A tryptophan on a β-strand, accompanied by aromatic residues from a neighboring helical region and several aspartates, gives this site on the ribosomal silencing factor RsfS from Petrotogaceae its character. The binder designed against it is a helical miniprotein of 68 residues. All structures and binding effects described here are computed, and only experiments could confirm them.

Target sequence: MLKSEVFESVKEIVELLDEKEGMDISVIDMENSEIMVDYFIIVSGNSDTHMAALRDEVVRYLKDENIPILSYDKSSGYDWMIVDAGTFIVHIFSQEGRSFYDLESLWGEQKKIENII

Starting binder: MSEEEREKLYRLRRLKIKYAAAKHAFERGKRNEKARRELEEVRREFEEVDPEGHKEIIKIIDEILASR

Backbone model:
């Protein structure tokens, strides 16, 4: 899958998450990282139910677009859910989990994508 | 590659991300008890899934937990 095609999927997922009231949506270009992935998409939800809804929207998008789902977190009630599509990974956090794990600081040398919406 | 090996590979990919994040949180001094529990859980999962292939990560976790 071309990186430009991956980025189009990333943009559509950002729009999805925004429409479903996902908070603080952030995209990191993971080029040159030790993680073999093109992009991280990071979003916060305001409750366990909201986080699960965001996850389910992402999973539905991936299925509708015939994008493989390598793995994803199915349980609710956690601070952090991952949906791994291979070429990008969606990270869905509670507000507390987002602050605790601070992925943006951890991969701060990576390029943050500006003005994606 | 078998279906079982592929599933293991994808699980390890998530574990490496969680390891990096838990280690980062612990090193920055955030909620030491929570970060310690997250590292212990990640260690347990690495040992369950691929103890021989990730001995270095398990050793690093053990050293971190021993140092407090």
């Amino acid at each position: 899958m071309l990186k430009s095609e991956v980025f189009e999927s990333v943009k559509e997922i950002v729009e999805l998450l925004d429409e479903k009231e996902g908070m603080d949506i952030s995209v990191i270009d993971m080029e040159n990282s030790e993680i073999m992935v093109d992009y991280f998409i990071i979003v916060s939800g305001n409750s366990d139910t909201h986080m699960a809804a965001l996850r389910d929207e992402v999973v539905r998008y991936l299925k509708d677009e015939n994008i493989p789902i390598l793995s994803y977190d199915k349980s609710s009630g956690y601070d952090w859910m991952i949906v791994d599509a291979g070429t990008f990974i969606v990270h869905i956090f509670s507000q507390e989990g987002r602050s605790f794990y601070d992925l943006e600081s951890l991969w701060g040398e990576q390029k943050k994508i500006e003005n994606i919406i | 590659m078998s279906e079982e090996e592929r599933e293991k590979l994808y699980r390890l990919r998530r574990l490496k991300i969680k390891y990096a994040a838990a280690k980062h949180a612990f090193e920055r001094g955030k909620r030491n008890e929570k970060a310690r529990r997250e590292l212990e859980e990640v260690r347990r999962e690495f040992e369950e899934v691929d103890p021989e292939g990730h001995k270095e990560i398990i050793k690093i976790i053990d050293e971190i937990l021993a140092s407090r």

The binder's first helix supplies most of the starting interface, with Ile17, Lys18 and Ala21 meeting that tryptophan, target Trp80. A loop and the second helix reach target Phe100 and Tyr101. Each variant is made from the template, the best design so far, and compared with it.

The first substitution is Tyr10 to Val, where the binder's first helix rests against target Leu70. It is expected to help, and the variant becomes the template. Valine still reaches Leu70, suggesting that a small hydrophobic group suffices, and binder Arg13 gains contact with target Ile35.

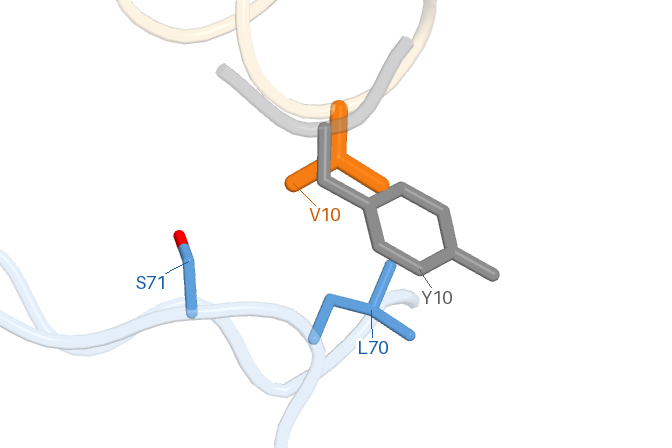
Tyr10 to Val beside target Leu70 and Ser71, with the old side chain gray, the new one orange and target residues blue. Each close-up shows one of several predicted models, with close polar atoms joined by dashes; the text follows the consensus of the predictions, so the two can differ.

Arg13 to Ala is paired with Lys34 to Glu in the second helix. The arginine hydrogen-bonds to the backbone of target Met36 and Gly86 and forms a salt bridge with Asp84; the lysine pairs with target Asp79. The combination is computed to be strongly unfavorable, and no reliable bound arrangement emerges. Either removing the arginine's bonds or placing an acid near Asp79 could be responsible.

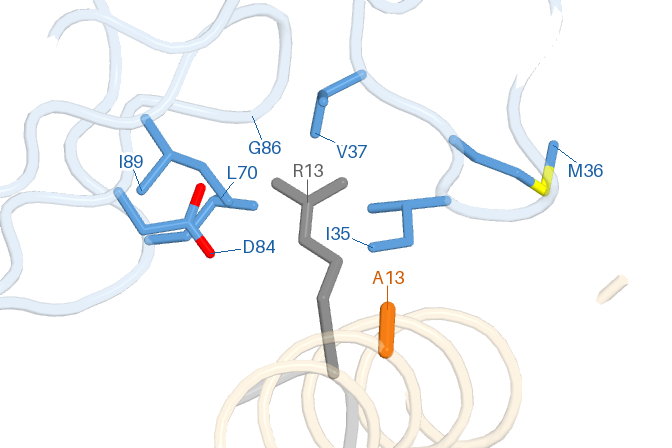
Arg13 to Ala near target Met36, Asp84 and Gly86.

Lys18 to Phe, His24 to Leu and Glu38 to Tyr replace, respectively, a contact with target Trp80, hydrogen bonds to Ser105 and Leu106, and a hydrogen bond to Tyr101. Predicted binding is about the same, so the template stands. Phe18 adds target Ile82 and Tyr38 meets Tyr78, perhaps offsetting the lost polar interactions.

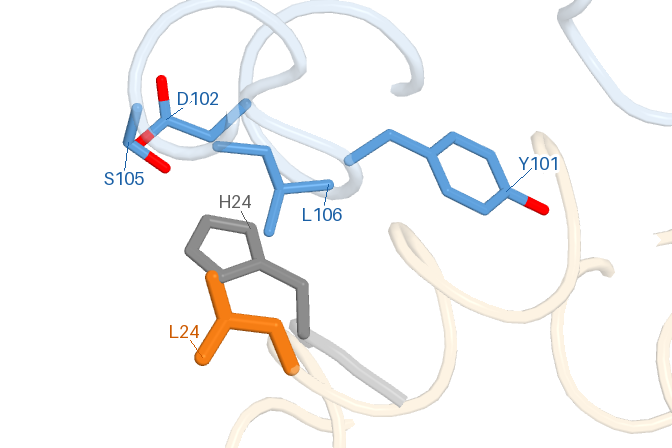
His24 to Leu near target Asp102, Ser105 and Leu106.

His24 to Gln alters only the histidine lying against target Asp102, Ser105 and Leu106. The substitution is computed to be neutral and is not kept. Glutamine bonds instead to the backbone of target Tyr101 and Asp102, while binder Arg28 takes up Ser105, apparently an even exchange.

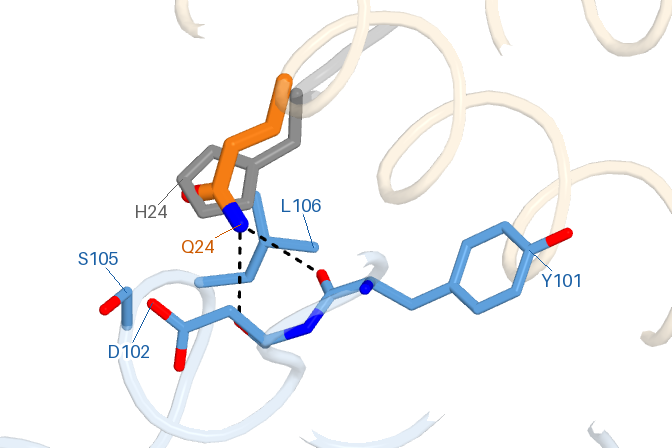
His24 to Gln beside target Tyr101, Asp102 and Leu106.

The next variant combines Arg14 to Leu, Lys34 to Arg and Glu38 to Asp, at residues that bond to target Asp73, Asp79 and Tyr101, respectively. It is predicted to bind more tightly, and all three substitutions enter the template. Leu14 lies against target Asp84, Arg34 preserves the Asp79 salt bridge, and Asp38 both bonds to and leans on Tyr101. The shorter acid may fit more closely, although the individual contributions cannot be separated.

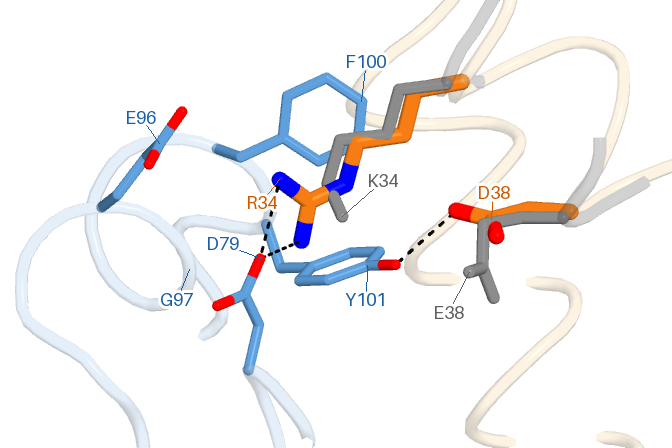
Lys34 to Arg and Glu38 to Asp with target Asp79, Phe100 and Tyr101.

Along the first helix, Lys18 to Met, Ala20 to Tyr and His24 to Phe change residues that meet target Trp80, Trp107 and Ser105, respectively. Together they are expected neither to help nor to hurt, and none is retained. Tyr20 extends to target Glu34 and Ile35, but Phe24 lacks the histidine's hydrogen bonds, so gains and losses may cancel.

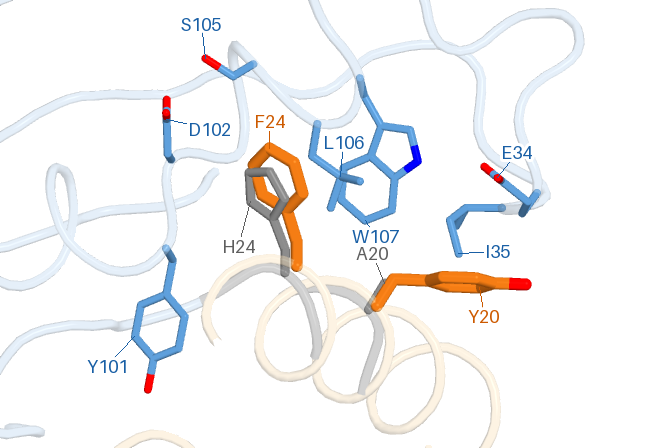
His24 to Phe and Ala20 to Tyr among target Glu34, Ile35, Ser105 and Trp107.

Ile17 to Val shortens a side chain nestled among target Ile35, Phe40 and Trp80, while Asp38 to Glu lengthens the partner of target Tyr101. This variant is predicted to bind more weakly. Valine keeps the same neighbors but may fill the space less well, and glutamate keeps the hydrogen bond without resting against Tyr101.

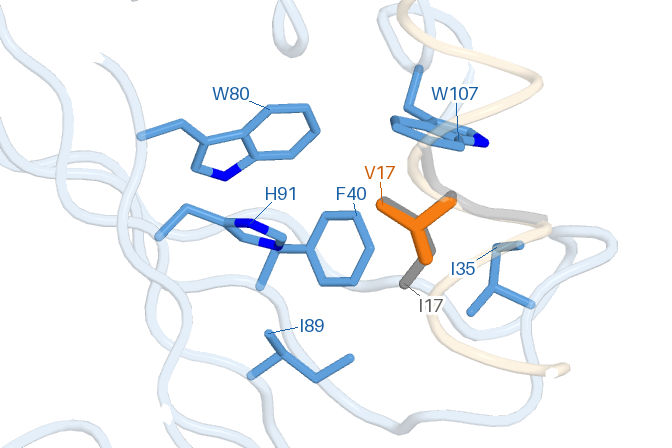
Ile17 to Val amid target Ile35, Phe40 and Trp80.

Arg13 to Lys comes with Ala25 to Ser and Arg28 to Glu. Arg13 bonds to target Met36, Gly86 and Asp84, while Ala25 touches target Phe100 and Arg28 bonds to its backbone. The set is expected to hurt severely, and the binder cannot be placed with confidence. Lysine may not reproduce arginine's bonding geometry, but an acid near target Asp102 is also a plausible cause.

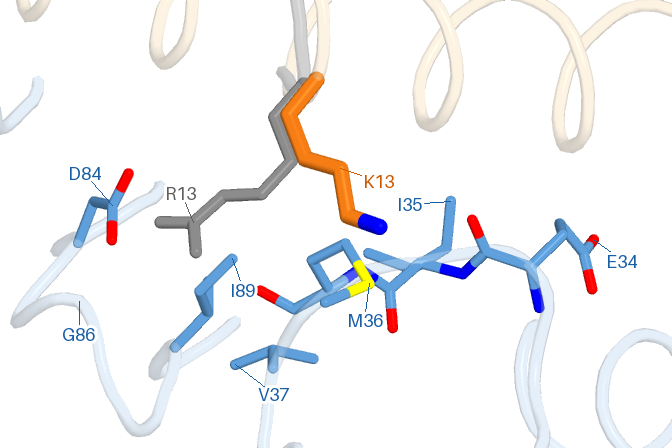
Arg13 to Lys, superimposed on the template's pose, near target Met36, Asp84 and Gly86.

Arg13 to Tyr and Ala25 to Pro again alter that arginine's bonds and the contact with target Phe100. Much weaker binding is predicted. Tyr13 bonds to target Asp84 but not to the Met36 or Gly86 backbone, and binder His24 loses its hydrogen bonds. Proline, which has no amide hydrogen, may also distort the helix.

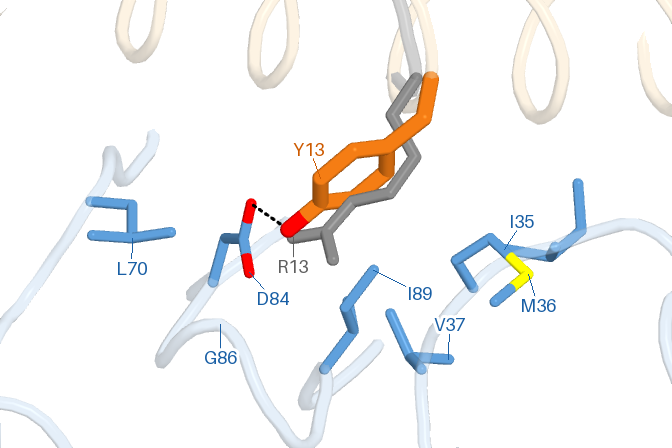
Arg13 to Tyr beside target Met36, Val37 and Asp84.

Arg31 to Asp, in the binder's loop, and Glu47 to Met, in its second helix, replace residues with no persistent target contact. The pair is computed to be favorable and joins the template. Asp31 now touches target Phe100 and binder Lys30 bonds to target Ser99, while Met47 stays off the interface. A better-seated loop could explain this, though an indirect effect of methionine remains possible.

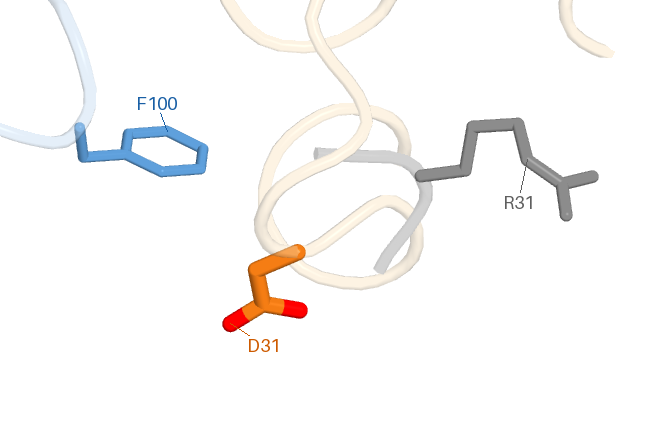
Arg31 to Asp near target Phe100, with the earlier binder superimposed on the new pose.

Arg13 to Gln, made alone, replaces the side chain linking target Met36, Gly86 and Asp84. Predicted binding is essentially unchanged, and the template keeps arginine. Glutamine retains the Ile35 contact and the Met36 backbone bond. The salt bridge thus appears dispensable, and reaching Met36 may matter more than charge.

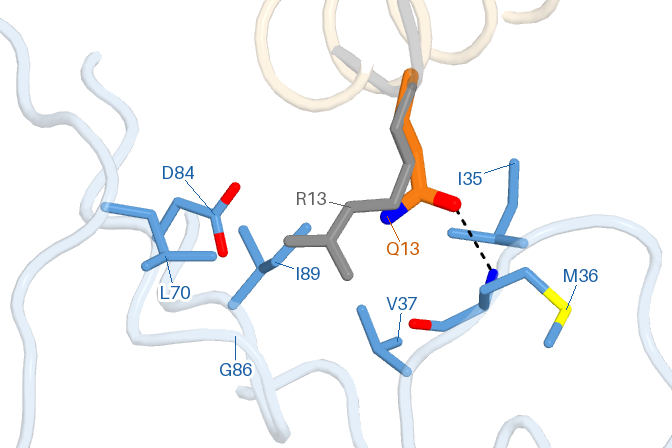
Arg13 to Gln with target Ile35, Met36 and Asp84.

Ala21 to Val enlarges a residue facing target Trp80 and Tyr101. This single substitution is expected to hurt greatly. Valine also touches target Leu103, Leu106 and Trp107, but binder Arg13 and His24 both lose contacts. The branched side chain probably wedges the helix out of a close fit.

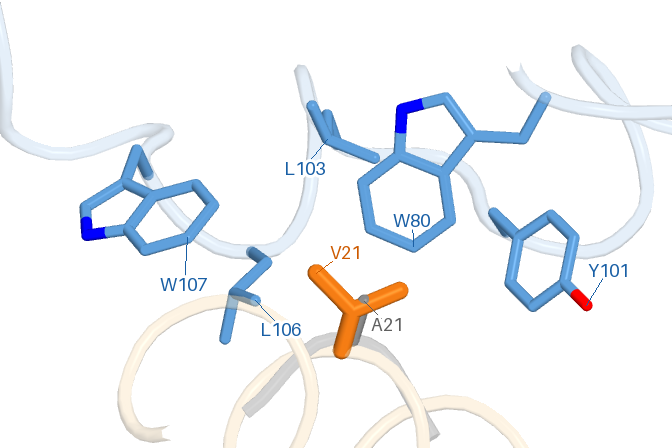
Ala21 to Val among target Trp80, Tyr101 and Trp107.

Ile17 to Tyr, Ala21 to Trp and Ala25 to Phe put rings on successive turns that face target Trp80, Tyr101 and Phe100. The variant is predicted to bind far more weakly, with no dependable model of the complex. This face of the helix probably lacks room for so much bulk.

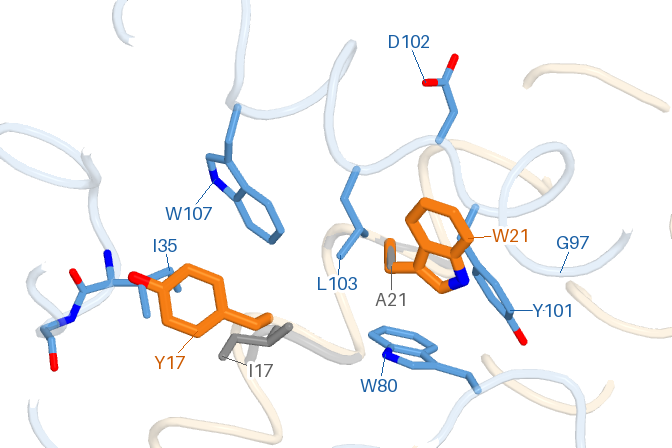
Ile17 to Tyr and Ala21 to Trp, overlaid on the template's pose, with target Ile35, Trp80 and Tyr101.

Arg68 to Pro changes the binder's C-terminal residue, which has no lasting contact with the target. The computed effect is negligible, and the template is unchanged. Proline likewise stays clear of the site, which presumably explains the result.

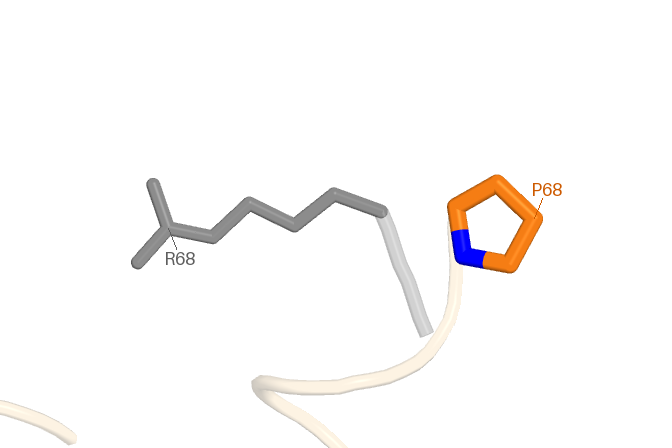
Arg68 to Pro, with no target residue near enough to draw.

His24 to Tyr, Arg34 to Met and Asp38 to Gln replace the polar partners of target Asp102 and Ser105, of Asp79, and of Tyr101, respectively. The result is computed to be unfavorable. Their hydrogen bonds and salt bridge vanish as Met34 and Gln38 shift toward target Tyr78. A new salt bridge from binder Lys18 to target Asp73 apparently cannot compensate.

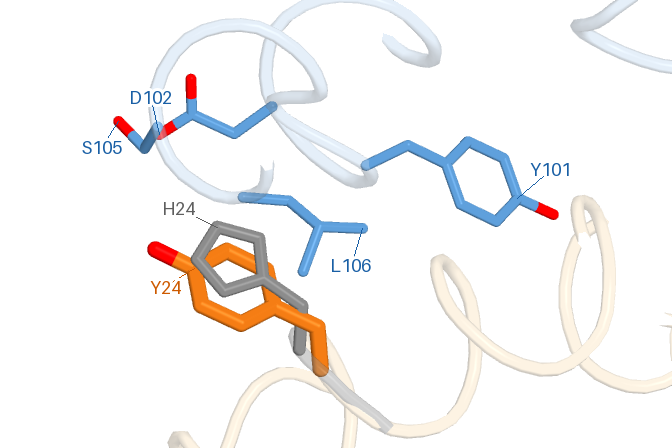
His24 to Tyr near target Asp102, Ser105 and Leu106.

Lys16 to Tyr modifies a first-helix residue that only grazes target Ile35. No appreciable change in binding is predicted, and lysine stays. Tyrosine bonds to target Glu34 and lies against Ile35, so the added contacts do not account for the outcome.

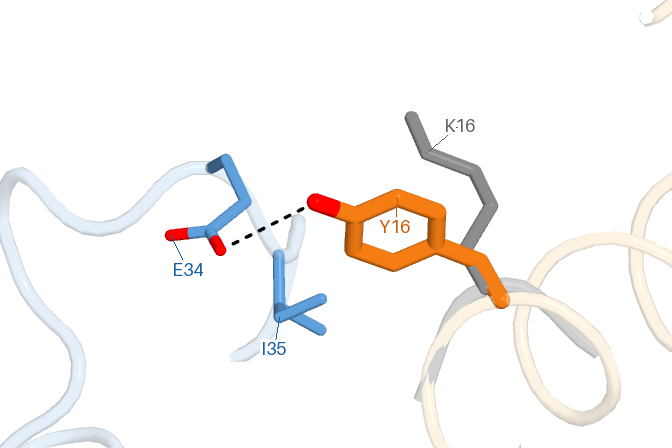
Lys16 to Tyr beside target Glu34 and Ile35.

Lys16 to Leu places an aliphatic group at the same glancing contact with target Ile35. It too is computed to be neutral and is set aside. Leucine scarcely reaches Ile35, consistent with a tolerant position at the rim.

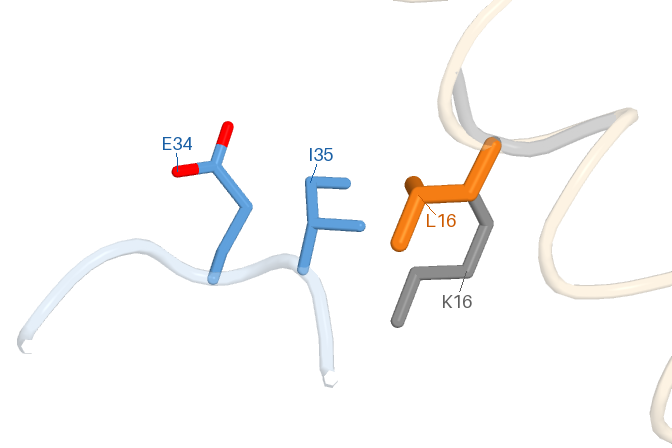
Lys16 to Leu beside target Glu34 and Ile35.

Ile17 to Trp, Ala35 to Trp and Asp38 to Gln alter, respectively, the packing around target Phe40 and Trp80, a faint contact with Phe100, and the bond to Tyr101. They are expected to hurt badly, and no convincing complex is obtained. Crowding by either tryptophan is plausible, as is a cost from losing the aspartate.

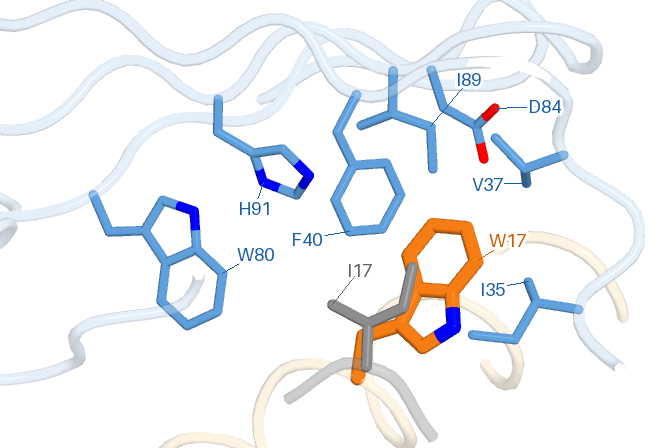
Ile17 to Trp amid target Ile35, Phe40 and Trp80.

The best design overall carries Tyr10 to Val, Arg14 to Leu, Arg31 to Asp, Lys34 to Arg, Glu38 to Asp and Glu47 to Met, and is predicted to bind far more tightly than the starting binder.

Final binder: MSEEEREKLVRLRLLKIKYAAAKHAFERGKDNERARRDLEEVRREFMEVDPEGHKEIIKIIDEILASR

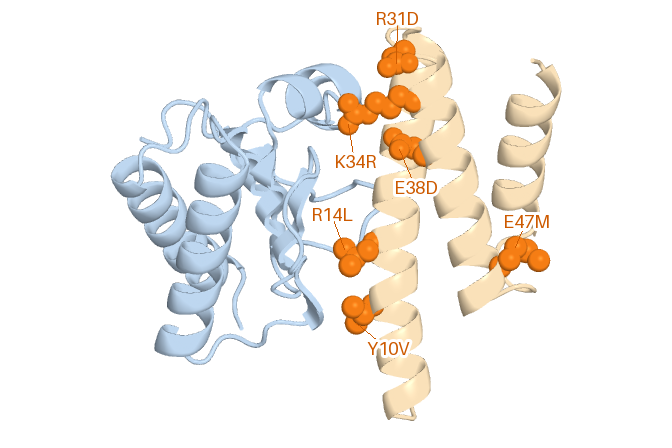
The final complex, with the target pale blue, the binder pale orange and side chains that differ from the start as orange spheres.

The predictions favor a helix that lies close against the target's aromatic residues, with binder Ile17 among target Ile35, Phe40, Trp80 and Trp107, and a side chain as small as alanine at binder position 21. Valine is preferred to tyrosine at position 10, and position 13 accepts arginine or glutamine, both able to bond to the target's Met36 backbone. Beyond the first helix, the favored arrangement sets binder Asp31 against target Phe100, Arg34 against Asp79 and Asp38 against Tyr101, although none of these is tested alone. Binder positions 16, 18, 20 and 24 tolerate some variety, but new contacts there bring no predicted gain. The models argue against enlarging Ala21 and, less directly, against large rings at position 17, proline within the first helix, and giving up the second helix's polar bonds to target Asp79 and Tyr101.